A binder for this site on the Hpt domain-containing protein from Gemmobacter had to meet two chemical demands at once. The largely helical surface mixes nonpolar side chains, which favor burial, with charged ones, which are costly to take out of water unless they find partners. The binder was a nanobody, and every mutation below was made in it. Both the complexes and the binding outcomes drawn from them were computed, not measured.

Target sequence: MACAVIALSPREFLREDAGAISEICDRLGPDTAARVLARSIEDLALAVAAIATQVRLHDLADVQWHSRRVQKLALGLGLISLANVAGDLRRSHSDPTAFAAVCARLMRVASRSLVGLSREWVAGR

Starting nanobody: QVQLQESGGGLVQAGGSLRLSCAASGSIFDIYAMGWYRQAPGKEREFVAGIIFSGDTYYADSVKGRFTISRDNDTVYLQMNSLKPEDTAVYYCAASTVSLLFSLSNVAYWGQGTQVTVSS

Predicted starting complex, target first:
Amino acid sequence: MACAVIALSPREFLREDAGAISEICDRLGPDTAARVLARSIEDLALAVAAIATQVRLHDLADVQWHSRRVQKLALGLGLISLANVAGDLRRSHSDPTAFAAVCARLMRVASRSLVGLSREWVAGR
Amino acid sequence: QVQLQESGGGLVQAGGSLRLSCAASGSIFDIYAMGWYRQAPGKEREFVAGIIFSGDTYYADSVKGRFTISRDNDTVYLQMNSLKPEDTAVYYCAASTVSLLFSLSNVAYWGQGTQVTVSS
């Protein structure tokens, strides 16, 4: 286990289940799956952005709702780390310090999780 | 919460048509997608067709070209043409609070099901 991996610890390993997207492709066929995946990735990005907006407005009820959406979408796309952080955010809503820390982590994990998927399934549509 | 009420199932000869309806009521403003799953005896529940409220439609390959999903307000329809005995199943209306209706884990609400039987 290399120290270089530990030096990159602020950039968490992202756990992904590659089988999730493969299953969508197998069930729907390539053309339909591409449309579904692009829409789901866009909806996930919008749900994450909604959380950031609602945190700025201190509307924690809407954050809970959007966090559930992020968790469901992430699991469906095989984005395990993102789903876990969304779950953590839901569990931390009554502790303001923990909530703020988890929200920052959510934004970082979401950004990293979505960049590759957006390039593969959304860009150039 | 959301209630889904299905209708339109029944018995039909192979090659025939049926039209299923699903009316959503209750706290429906959070519903972003509706659609249909089906379950034949001894098999897992499988996706058939879905419509997201932006208007996009999605079909399983096994029904593409034969089934058409449509929406009128809070009611979703499944027009099933050229029915085959393999289409025999209980058909369930499904609703999701996300546009990803194609995984069982994303379905938030289920109807009680309506039987479709296609005889040879």

Residues are numbered sequentially along each chain, not by an antibody scheme. The starting sequence served as the first working design.

The first trial put aspartate in place of Tyr59 in CDR2 and leucine in place of Ala108 in CDR3, and the predicted effect was probably negative. Both original residues had been peripheral, Tyr59 near the target's Leu28 and Thr32, and Ala108 near its Lys72. The variant could not be placed reliably, and neither mutation could be singled out.

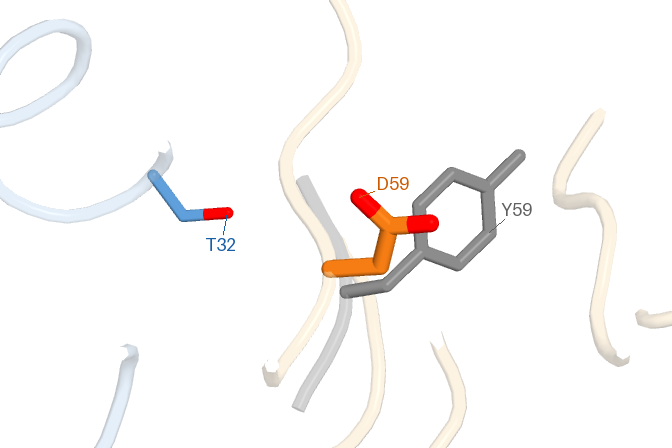
Aspartate in place of Tyr59 near Thr32, with the old side chain gray, the new one orange and target residues blue. In every panel, a dashed line is a polar contact in that particular model; a bond that most other predictions lack is treated as absent in the text.

Serine in place of Asp56, in CDR2, was predicted to be deleterious. The aspartate had only grazed the target's Arg35 and Arg39, yet without it the binding geometry became uncertain. A negative charge near these arginines may have helped even without close contact.

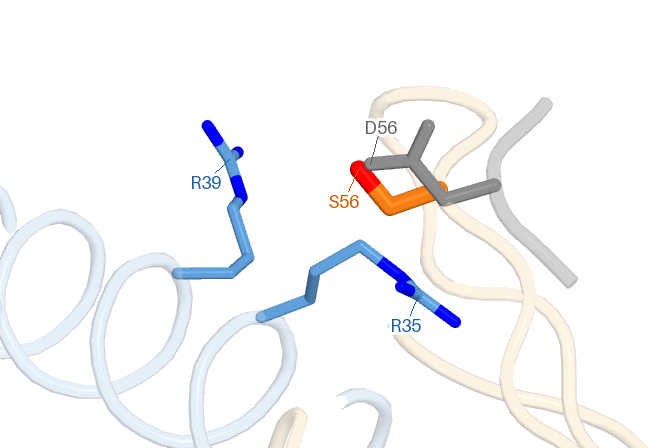
Serine in place of Asp56, with the target's Arg35 and Arg39.

With glutamine in place of Tyr58, also in CDR2, the nanobody was predicted to bind more weakly. The tyrosine had rested against the target's Thr32, Arg35 and Val36, and the variant gave no dependable complex. A flexible amide probably could not replace the ring's broad packing surface.

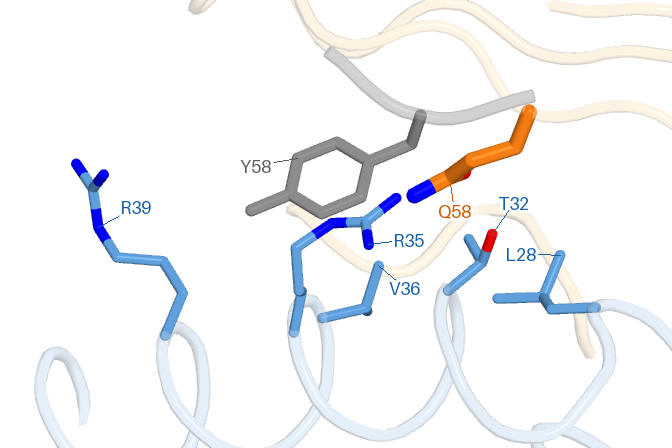
Glutamine in place of Tyr58, with the target's Thr32, Arg35 and Val36.

Proline in place of Leu100, in CDR3, made a poorer predicted binder. Leucine had nestled against the target's Ser40, Leu73 and Gly76, whereas the variant had no well-defined position. Proline has less reach and restricts the backbone, and either could have disturbed the fit.

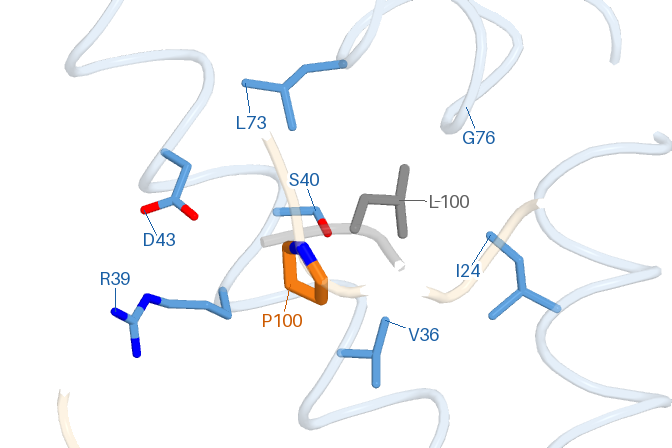
Proline in place of Leu100, with the target's Ser40, Leu73 and Gly76.

Next came isoleucine in place of Phe102, in CDR3, and the modelled interaction got much stronger. Phenylalanine had lain against the target's Leu28 and Val36; isoleucine kept Leu28 and met Ile24 and Arg27 instead of Val36. The binder's Asn106 also gained a hydrogen bond to the backbone of target Lys72. The smaller, branched side chain may have let the loop seat better. This variant became the working design.

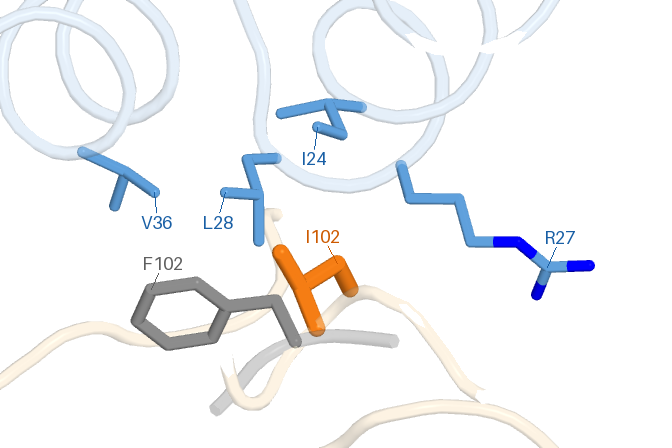
Isoleucine in place of Phe102, with the target's Ile24, Arg27, Leu28 and Val36.

Glutamine in place of Tyr58, tried on this new background, was again predicted to be deleterious. Tyrosine had covered the target's Arg35 and Val36, but glutamine reached only Val36. The binder's Phe47 came off target Leu28, and its Ser54 and Asp56 lost their polar links to target Arg39, suggesting that the ring supported its neighbors too.

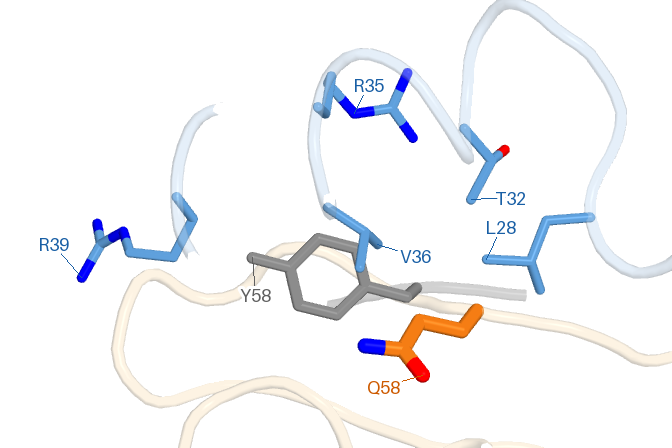
Glutamine in place of Tyr58, with the target's Leu28, Arg35, Val36 and Arg39.

A trial combining arginine in place of Tyr58 with aspartate in place of Ser105, in CDR3, had a strongly negative predicted effect. No credible arrangement emerged. The pair removed the ring from the target's Arg35 and Val36 and added charge where serine had brushed its Lys72 and Leu75, and their effects could not be separated.

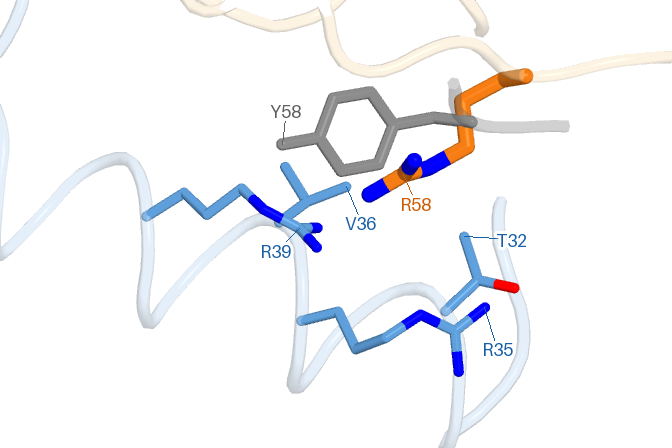
Arginine in place of Tyr58, with the target's Thr32, Arg35, Val36 and Arg39.

With tryptophan in place of Ile52, in CDR2, the nanobody was predicted to bind far more tightly. Isoleucine had leaned on the target's Arg39, and the indole extended this contact to Val36. Its broad face plausibly suited both a flat guanidinium group and a nonpolar neighbor. The binder's Tyr32 and Thr97 gained packing on target Asp43 and Trp65, respectively, and its Ser99 gained a hydrogen bond to target Ser40. Although the binder's Asp30 lost its hydrogen bond to Trp65 and its Val98 left target Lys72, the mutation was carried forward.

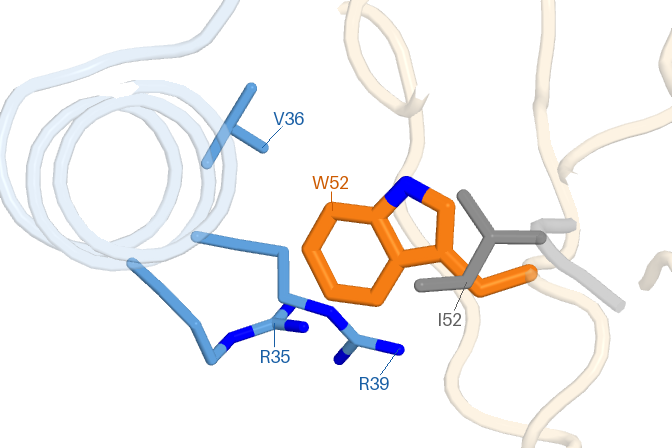
Tryptophan in place of Ile52, with the target's Arg35, Val36 and Arg39.

Arginine in place of Tyr58, this time alone, gave a far poorer predicted binder. The tyrosine had by now settled on the target's Leu28 and Val36, and the variant could not be positioned with confidence. A cation was probably ill suited to a nonpolar patch beside target Arg35.

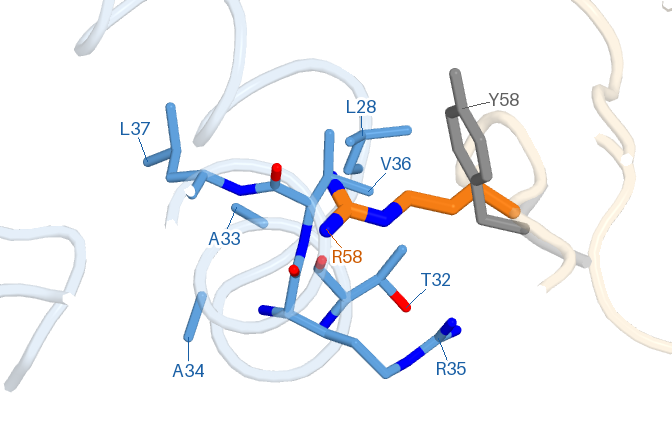
Arginine in place of Tyr58, laid onto the earlier design's pose, with the target's Leu28, Arg35 and Val36.

Aspartate in place of both Ser54 and Tyr59, in CDR2, was predicted to be beneficial. Serine had by then only skimmed the target's Arg39, whereas Asp54 formed a salt bridge with it, and the binder's Asp56 gained one with target Arg35. Position 59 stayed at the margin of target Leu28 and Thr32. Charge pairing was a plausible explanation, though neither mutation was tested alone. Both entered the working design.

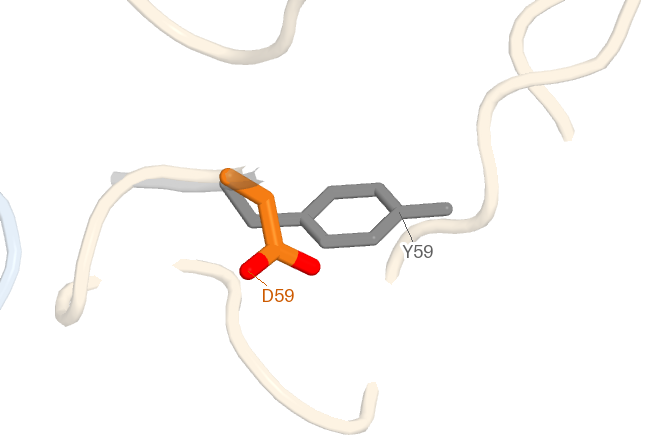
Aspartate in place of Tyr59, with no target residue close enough to be drawn.

The modelled interaction got weaker with glutamine in place of Asn106, in CDR3. Asparagine had packed against the target's Lys72 and hydrogen-bonded to its backbone; glutamine merely grazed Lys72 and Gly76. The binder's Ser105 also lost its bond to Lys72, and its Tyr58 and Ile102 slipped from target Leu28 and Ile24, respectively. One extra methylene apparently put the amide out of register.

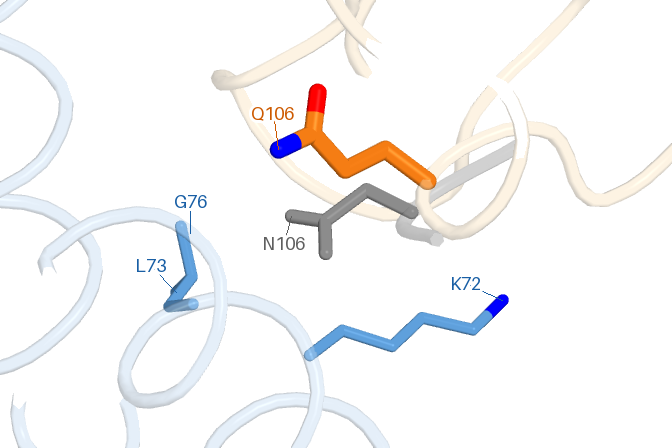
Glutamine in place of Asn106, with the target's Lys72, Leu73 and Gly76.

For tryptophan in place of Tyr58, the predicted effect was negative. The larger ring kept the target's Leu28 and Val36 and added Thr32. In CDR3, however, Ser99 picked up target Arg39 while Leu100 left target Ile24 and Asn106 lost its hold on target Lys72. Extra bulk here may have displaced the rest of the interface.

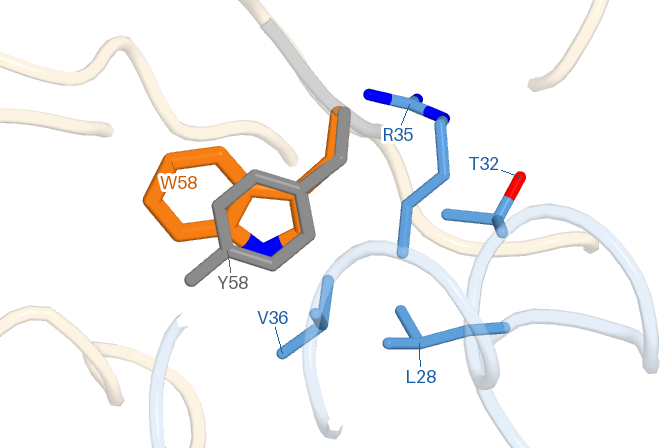
Tryptophan in place of Tyr58, with the target's Leu28, Thr32, Arg35 and Val36.

Arginine in place of Asn106 was predicted to be strongly deleterious. The link to the target's Lys72 vanished, leaving glancing contact with its Leu75 and Gly76, and the nanobody shifted. Its Asp30 traded target Trp65 for a salt bridge with Arg68, and its Thr97 and Val98 let go of target Arg69, which binder Tyr32 met instead. A long cation probably fitted badly beside the lysine.

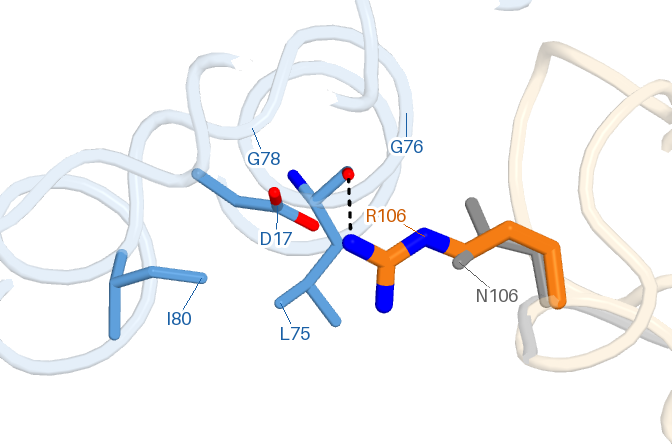
Arginine in place of Asn106, with the old binder laid onto the new pose beside the target's Leu75 and Gly76.

With lysine in place of Tyr58, the nanobody was predicted to bind much more weakly. No reliable complex replaced the one in which the ring covered the target's Leu28 and Val36. As with arginine, lost packing and positive charge near target Arg35 were likely causes.

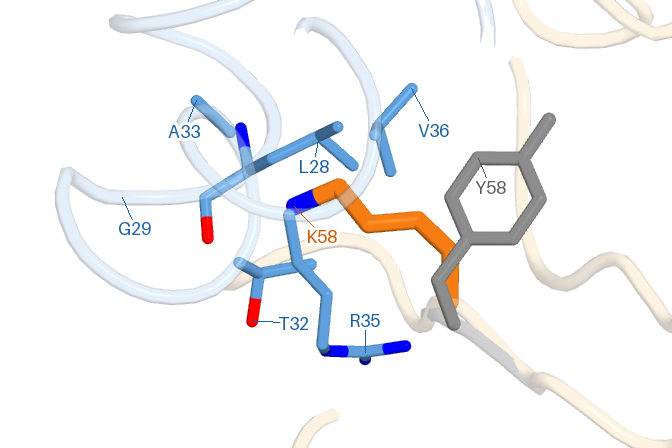
Lysine in place of Tyr58, laid onto the earlier design's pose, with the target's Leu28, Arg35 and Val36.

Leucine in place of Phe53, in CDR2, together with isoleucine in place of Asn106, yielded a poorer predicted binder. Position 53 lost its faint contact with the target's Arg39. Isoleucine sat against target Lys72 and Gly76, but its side chain could not hydrogen-bond. The binder's Tyr32 moved from target Asp43 to Arg69, and its Tyr58 and Ser99 lost target Leu28 and Ser40, respectively. Either mutation could have contributed.

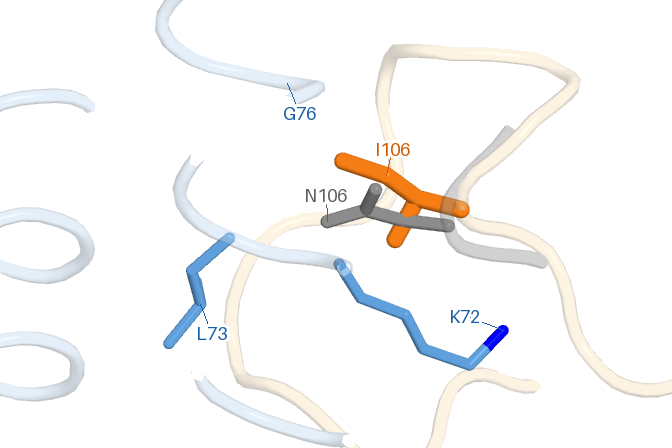
Isoleucine in place of Asn106, with the target's Lys72, Leu73 and Gly76.

Tryptophan in place of Asn106 made the modelled interaction far weaker. The indole spread over the target's Lys72, Leu75 and Gly76, and binder Thr97 gained a hydrogen bond to Lys72. Yet the bonds from binder positions 105 and 106 to that lysine disappeared, and the binder's Tyr58 and Leu100 came away from target Leu28 and Ile24, respectively. Added surface seemed a poor trade for a short, well-placed amide.

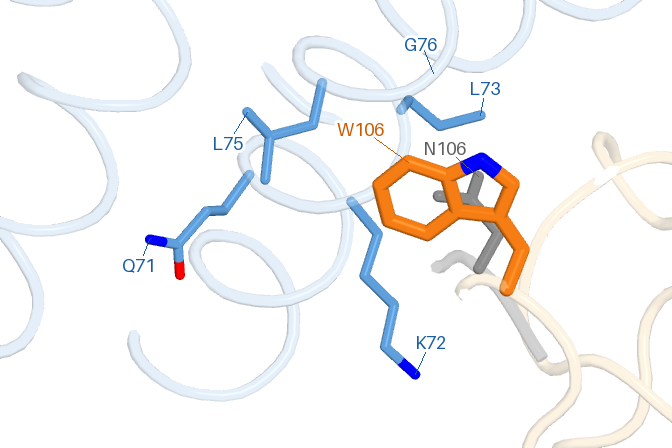
Tryptophan in place of Asn106, with the target's Lys72, Leu75 and Gly76.

Asparagine in place of Asp30, in CDR1, was predicted to be neutral. Both side chains rested on the target's Trp65, suggesting that charge mattered little there. The binder's Ser105 lost its hydrogen bond to target Lys72 without evident cost. The working design kept Asp30.

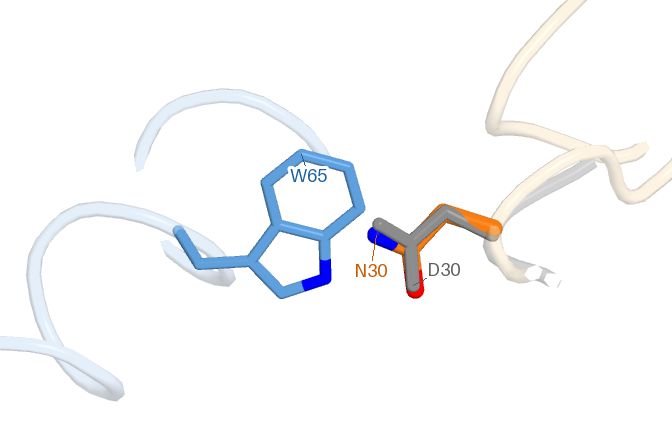
Asparagine in place of Asp30, with the target's Trp65.

The best design overall carried Trp52, Asp54, Asp59 and Ile102. It was a far better predicted binder than the starting nanobody, and its interface was modelled with confidence.

Final nanobody: QVQLQESGGGLVQAGGSLRLSCAASGSIFDIYAMGWYRQAPGKEREFVAGIWFDGDTYDADSVKGRFTISRDNDTVYLQMNSLKPEDTAVYYCAASTVSLLISLSNVAYWGQGTQVTVSS

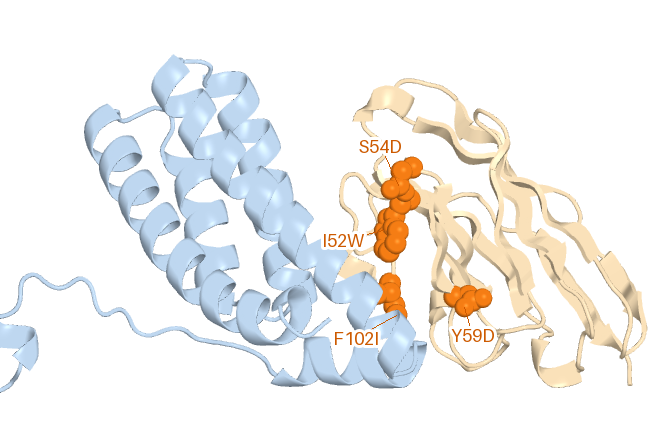
The final complex, with the target pale blue, the binder pale orange and side chains that differ from the start as orange spheres.

The predictions favored closely fitted nonpolar side chains over the target's Ile24, Leu28 and Val36: tryptophan at binder position 52, tyrosine at 58, leucine at 100 and isoleucine at 102. Around these they favored acidic groups, with the binder's Asp54 and Asp56 facing target Arg39 and Arg35. In CDR3 they favored the short amide of Asn106 against the backbone of target Lys72. The binder's Thr97, Val98 and Ser99 held the target's Arg69, Leu73, Ser40 and Asp43, but were never varied.

The predictions argued against positive charge at binder positions 58 and 106, glutamine or a larger ring at 58, longer or bulkier side chains at 106, proline at 100 and removal of the acid at 56. Added contact was not enough when it cost the fit elsewhere.